# Minibinder substitutions against a corrinoid adenosyltransferase

The target is a corrinoid adenosyltransferase from the unclassified Parcubacteria group.

Target sequence: MSITTKQGDRGETGRFGGGRIAKTDPRICAVGAIDELNSAIGLFSARPDVPAEVRSLIKRIQETCFVIGSHLSVTPSAPDGVYERIPRLGKEDITFLEREIERMEATTSVQRHFILPGGSPAASMCFWIRSVVRRAERDLFKAHAIEPLDEHILAFMNRMSDFWYALGRYLNHLSGTEEVEWQGSN

Starting binder: GDDDDLSDDEKDRRRREAAWQIFIAYLQQNDLPIDDEYLKAYDKFLELKMKNPKANMKDLKKIMDKL

Computed backbone of the complex, before any changes:
């Protein structure tokens, strides 16, 4: 039997400061969005049609998302020194994504029109995950407006959108799946 | 191999990430807040993890039990 706490029933949750804050707090919303994103990535990684080389990339991305969630979870009432102990993102996390985007784009065809999201099941999940990334990024910017976040966190999330798009296109290429071109919306 | 291509700084960063993940999982599993006492225990566990990459939740629990 699961143990149910009634604190969630009041629209409150805990952050690393030990206090209770509203679930609508921008940082709590951003934590929830990152958690949802990481779970969606887990679903993708569990697919049998995801290549092994991609799974290792995904593991690193999921670990980074956990670190981001930790930064978002800290409150002003947190004990002194909590911020200094949380692992930090660095330039290497962003260049990792940039390098992998470049590698995957080098193998895909030149795109003259927008591609409708879809194709193989794994590629389709990539395009869905991209949309989850973009929503999480908006929640991150709302939190950033209240209590500034490290620039590497924001840069990583920006690159994540491009990474998941490039990965979806890459997986369609590897599987030989024809992509549906979109004439574009005005 | 591919692990041989990682810098010493990148290996250290990954161990720090793992130590933090283990610590947070422990707190969540036991419904504990972050406070100064637990952070000092984390510092001891981090030191152990940096010396021994195989250090895990059991090692953290031993440190926490001494509080």
């Amino acid at each position: 039997m699961s143990i149910t706490t009634k604190q969630g029933d009041r629209g409150e949750t805990g952050r690393f400061g030990g206090g209770r804050i509203a679930k609508t707090d921008p940082r709590i919303c951003a934590v929830g969005a990152i958690d949802e994103l990481n779970s969606a990535i887990g679903l993708f990684s569990a697919r049998p049609d995801v290549p092994a080389e991609v799974r290792s990339l995904i593991k690193r991305i999921q670990e980074t998302c956990f670190v981001i969630g930790s930064h978002l979870s800290v409150t002003p009432s947190a004990p002194d020194g909590v911020y200094e102990r949380i692992p930090r993102l660095g330039k290497e996390d962003i260049t990792f994504l940039e390098r992998e985007i470049e590698r995957m784009e080098a193998t895909t065809s030149v795109q003259r029109h927008f591609i409708l999201p879809g194709g193989s099941p794994a590629a389709s999940m990539c395009f869905w995950i991209r949309s989850v990334v973009r929503r999480a990024e908006r929640d991150l910017f709302k939190a950033h407006a209240i209590e500034p976040l490290d620039e590497h966190i924001l840069a990583f999330m920006n690159r994540m959108s491009d990474f998941w798009y490039a990965l979806g296109r890459y997986l369609n290429h590897l599987s030989g799946t024809e992509e549906v071109e979109w004439q574009g919306s005005n | 191999g591919d692990d041989d291509d990682l810098s010493d700084d990148e290996k250290d960063r990954r161990r720090r990430e793992a130590a933090w993940q283990i610590f947070i999982a422990y707190l969540q599993q036991n419904d504990l807040p972050i406070d100064d006492e637990y952070l000092k225990a984390y510092d001891k566990f981090l030191e152990l993890k940096m010396k021994n990459p195989k250090a895990n939740m059991k090692d953290l629990k031993k440190i926490m039990d001494k509080l």

All structures and outcomes here are computed predictions of the interface, untested by experiment.

1. The first mutant combines E17P and W20S, and ranks far worse than the starting binder, which remains the incumbent. In the starting binder's first helix, E17 lies against target V67 and P87, while W20 hydrogen-bonds to target S70 and rests on R85, I86 and P87. The model cannot place the mutant reliably. Proline may disrupt the helix and serine gives up a broad aromatic surface, but their effects cannot be separated.

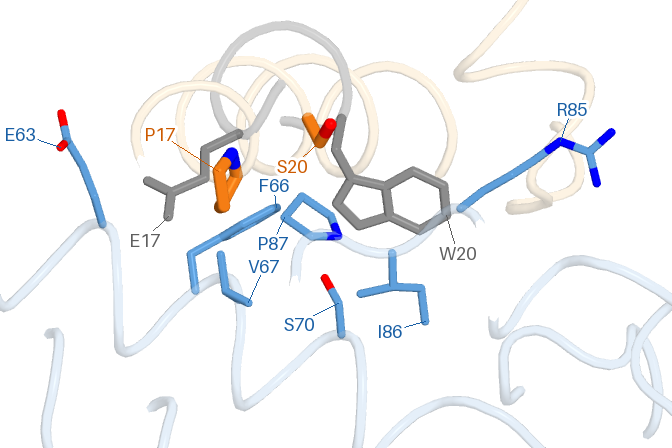
E17P and W20S overlaid on the earlier pose near target V67, S70 and P87, with old side chains gray, new ones orange and target residues blue. Each close-up shows one of several predicted models, with close polar atoms joined by dashes; the text counts only contacts that most of the models share.

2. Y42F, in the second helix, leaves the ranking about level, and the incumbent stays. Either ring lies against target R85, which suggests that the tyrosine hydroxyl adds little here.

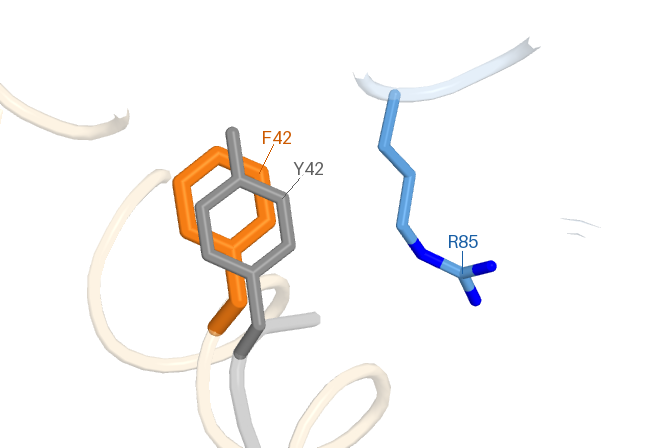
Y42F beside target R85.

3. With R13N and D36W, the binder is far less likely to bind, by the model, and neither substitution is kept. Binder R13, in the first helix, forms a salt bridge with target D93, whereas D36, in the second, only grazes target P79 and D80. No dependable pose emerges for the mutant. The cause could be the lost positive charge, the added bulk beside the target loop, or both.

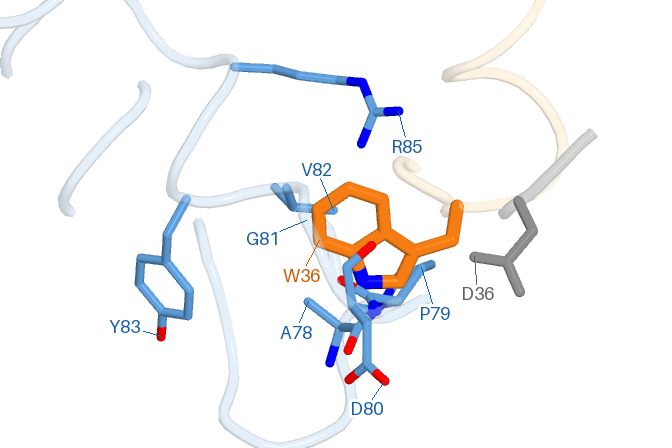
D36W overlaid on the earlier pose near target P79, D80 and V82.

4. E17Y with D36K scores far above the starting binder and becomes the incumbent. Binder E17 sits close to the like charges of target E63 and D93. Tyrosine removes that charge, keeps the contacts with target V67 and P87, and extends to E63, T64 and D93. It also hydrogen-bonds to D93 and the backbone of target R88. Binder K36 only brushes target D80. Elsewhere, binder R13 gains a salt bridge with target E92 and is no longer near R60, while binder I24 and I34 lose target F16. The contacts point to tyrosine as the likelier contributor, though this mutant does not isolate it.

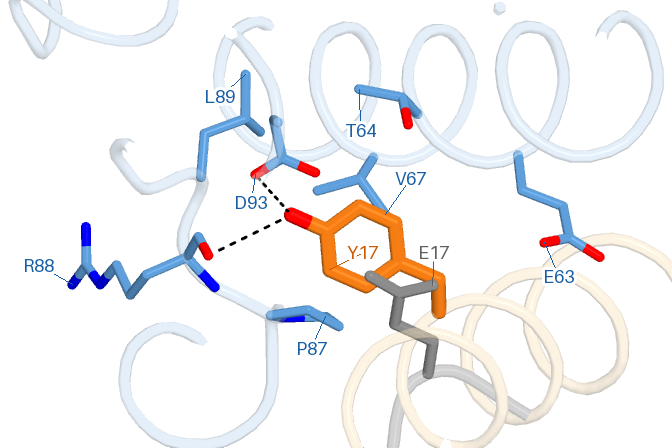
E17Y among target E63, T64, V67, P87, R88 and D93.

5. The modelled interaction gets weaker with I24W, so isoleucine stays. From the first helix, binder I24 touches target I3 and F66; tryptophan spreads over target F16, F66, S70, S73 and V74. The wider contact does not explain the decline. Charge offers no clear answer either, since binder R13 comes near the positive target R60 while binder R14 loses that same proximity.

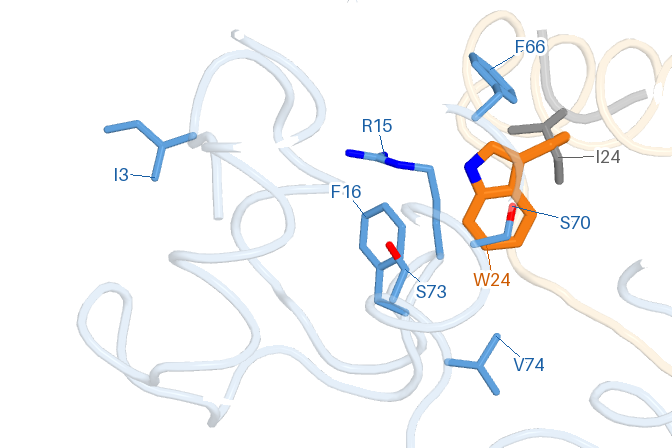
I24W with target F16, F66, S70, S73 and V74.

6. W20D and Q21R together rank far worse than the incumbent and are dropped. Binder W20 normally spans target S70 and the R85 to P87 loop, with binder Q21 against target F66, but the mutant has no trustworthy placement. Both mutants that remove W20 behave this way, suggesting that its ring anchors the helix, although each carries another substitution that could share the blame.

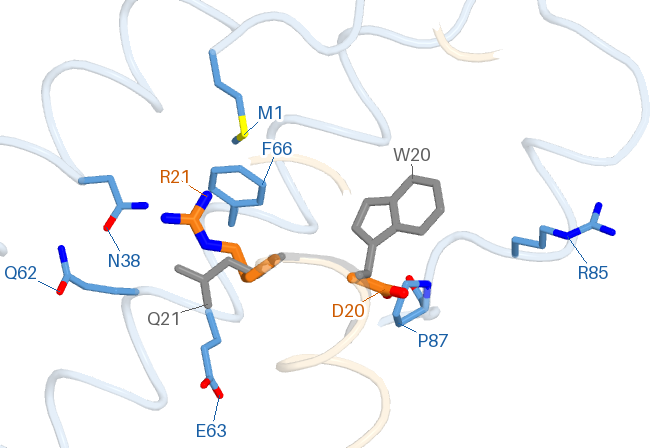
W20D and Q21R overlaid on the earlier pose near target E63, F66, R85 and P87.

7. Pairing R13K with Y17D makes the modelled interaction far weaker, and the incumbent holds. Lysine keeps the salt bridge to target D93 but loses arginine's bridge to E92 and its hydrogen bond to the R88 backbone. Aspartate rests only on target V67, lacks tyrosine's hydrogen bonds and puts a negative charge back beside D93. An acid probably suits this acidic patch poorly, though the lysine may also cost something.

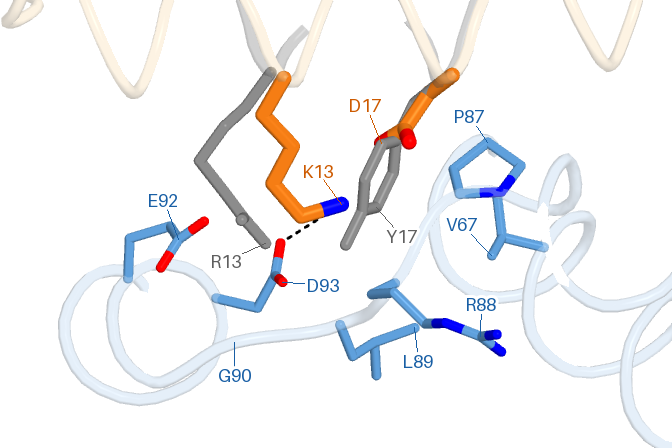
R13K and Y17D near target V67, R88, E92 and D93.

8. Y17L alone scores below the incumbent and is set aside. Leucine preserves the nonpolar contacts with target V67 and P87, but loses E63, T64 and D93, and its side chain cannot hydrogen-bond. Binder R13 and R14 also end up near the like charges of target R60 and K59, respectively. Being uncharged and hydrophobic appears insufficient to match tyrosine at this position.

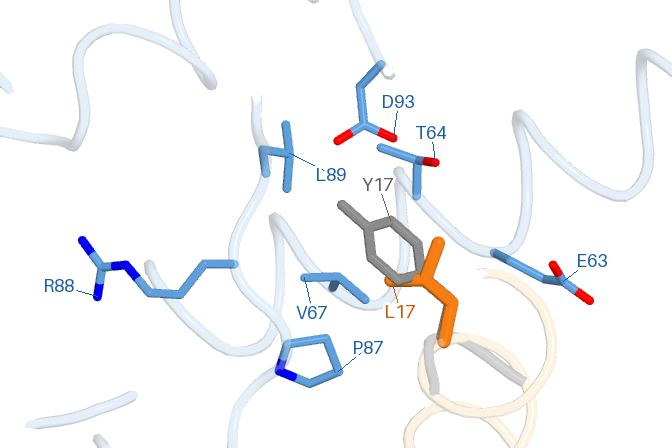
Y17L among target T64, V67, P87 and D93.

9. The mutant carrying Y17N and Q21W ranks worse, and neither substitution goes forward. Asparagine retains only target V67 from tyrosine's contacts, presumably because it is too short to reach the same hydrogen-bond partners. Binder W21 keeps target F66 and adds E63. Whether the tryptophan helps or hurts is hidden by the change at position 17.

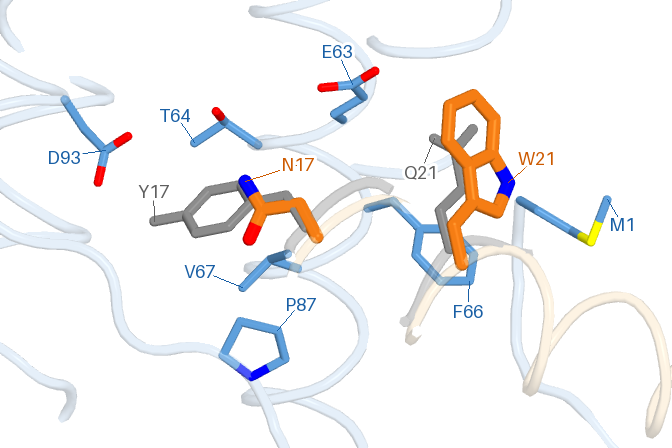
Y17N and Q21W with target E63, F66, V67 and D93.

10. By the model, L27H makes binding less likely, so leucine is retained. Binder L27, late in the first helix, barely reaches target T5, and histidine has no consistent partner on the target. Binder R14 comes near the like charge of target K59, but the contacts at position 27 do not account for the result.

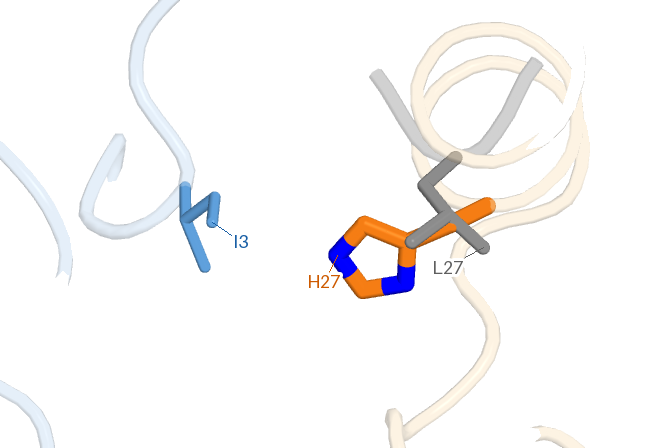
L27H with target I3.

11. G1P ranks about the same as the incumbent and is not adopted. Glycine at the binder's N-terminus makes no lasting target contact, and proline only skims target S56. Binder I24 loses target I3, with no evident cost. The terminus seems peripheral to the interface.

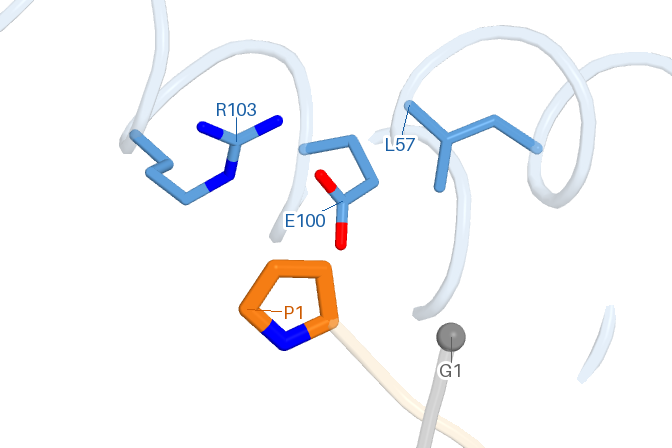
G1P near target L57, E100 and R103, with the earlier binder overlaid on the new pose.

12. With Q21A, the modelled interaction gets far stronger, and this mutant becomes the incumbent, carrying E17Y and D36K along. Glutamine touches target F66, while alanine touches E63 as well. Other binder residues gain contacts too: W20 with target V67, A25 with target F66 and I34 with target F16. Binder Y17 gives up target E63, and binder I24 gives up target I3. A plausible reading is that a small side chain lets the first helix settle more snugly against the target helix. Alanine's strong helical preference may also help.

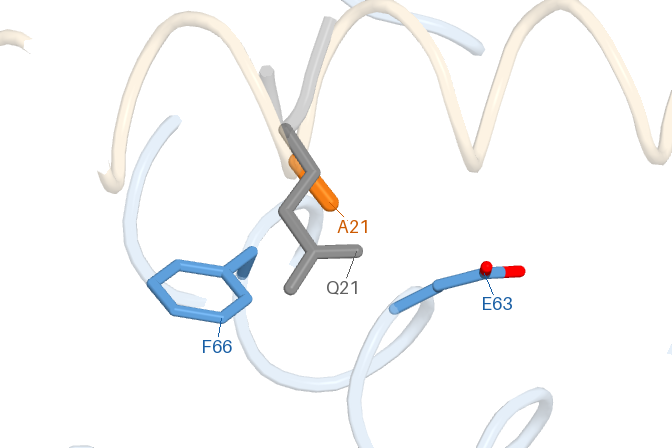
Q21A facing target E63 and F66.

13. A18H plus A21V scores below the new incumbent, and both alanines stay. Histidine turns a marginal contact with target E63 into a fuller one, and valine still meets target E63 and F66. However, binder W20 loses target V67, binder A25 loses target F66, and binder Y17 no longer packs against target D93. Some gains of Q21A thus disappear, as expected if extra bulk props the helices apart, though either substitution could be responsible.

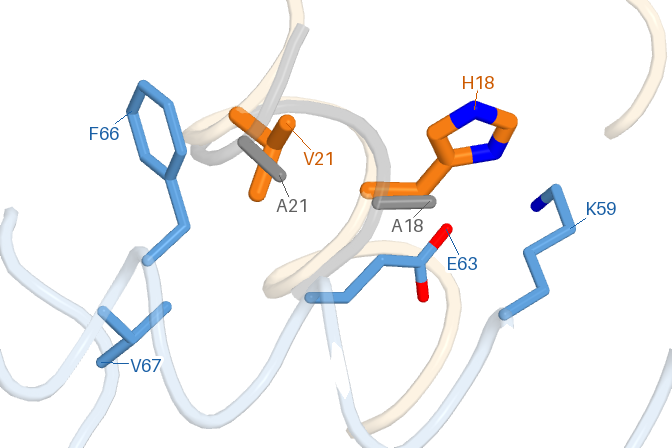
A18H and A21V near target K59, E63, F66 and V67.

14. Combining Y17F and A18I gives a mutant that ranks worse and is not kept. Phenylalanine holds on to target T64, V67 and P87 and adds L89, but without a hydroxyl it forfeits the hydrogen bonds to D93 and the R88 backbone. Isoleucine presses on target E63, while binder A21 loses target F66 and binder I24 gains target S70. The missing hydroxyl and the bulk at position 18 are both reasonable suspects.

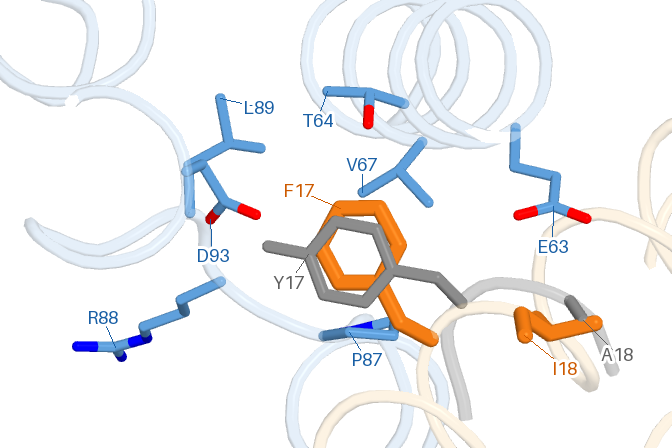
Y17F and A18I among target E63, T64, V67, P87, L89 and D93.

15. On its own, Y17N weakens the modelled interaction, leaving the incumbent in place. As in mutant 9, asparagine touches only target V67 and makes none of tyrosine's hydrogen bonds. Binder I34 also loses target V82. This time the decline belongs to position 17 alone, suggesting that a polar group is no replacement without the ring's reach and surface.

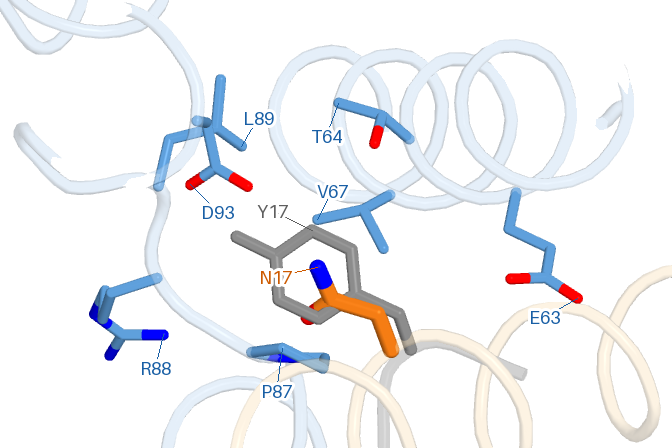
Y17N with target T64, V67, P87, R88 and D93.

The best design overall is mutant 12, which carries E17Y, Q21A and D36K. It ranks far better than the starting binder, and its interface is predicted with confidence.

Final binder: GDDDDLSDDEKDRRRRYAAWAIFIAYLQQNDLPIDKEYLKAYDKFLELKMKNPKANMKDLKKIMDKL

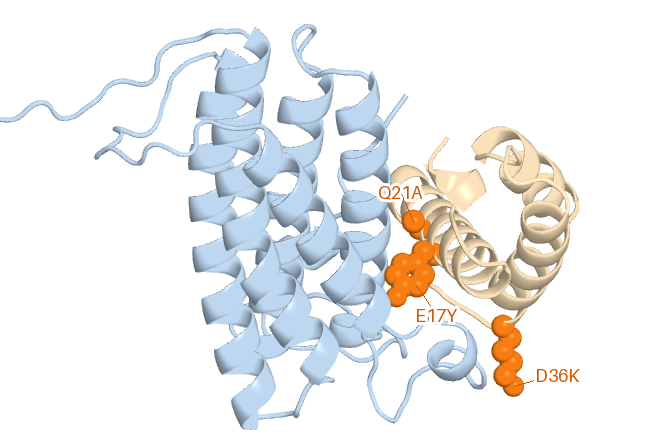
The final complex, with the target pale blue, the binder pale orange and the side chains of E17Y, Q21A and D36K as orange spheres.

The predictions favor a binder helix lying close against the target helix from E63 to S70 and the neighboring loop around P87. At binder position 17 they prefer tyrosine, whose ring covers target V67 and P87 while its hydroxyl can reach D93 and the R88 backbone. Leucine and asparagine each rank worse there, and acids place a like charge beside target D93. Tryptophan appears to suit position 20, bridging target V67, S70 and the loop, although it is only ever replaced alongside another substitution. At position 21, facing target E63 and F66, alanine is strongly favored over glutamine. Paired substitutions hint that positions 18 and 21 are both best kept small.

Around this core, the final model pairs opposite charges: binder R13 with target E92 and D93, binder R14 with target E63 and D93, binder E10 with target R60, and binder D43 with target R85. Nonpolar binder residues I24, A25, I34 and L39 cover target F66, F16 and V82, and binder K36 rests on target D80. Most of these supporting contacts are not tested individually, while binder position 42 accepts tyrosine or phenylalanine about equally.

The predictions argue against tryptophan at binder position 24, histidine at 27 and, less directly, proline within the contact helix or the loss of R13 or W20. A side chain that touches more of this target does not necessarily rank better; the model appears to favor a close fit of the whole helix, with large aromatic residues at 17 and 20 and a small one at 21.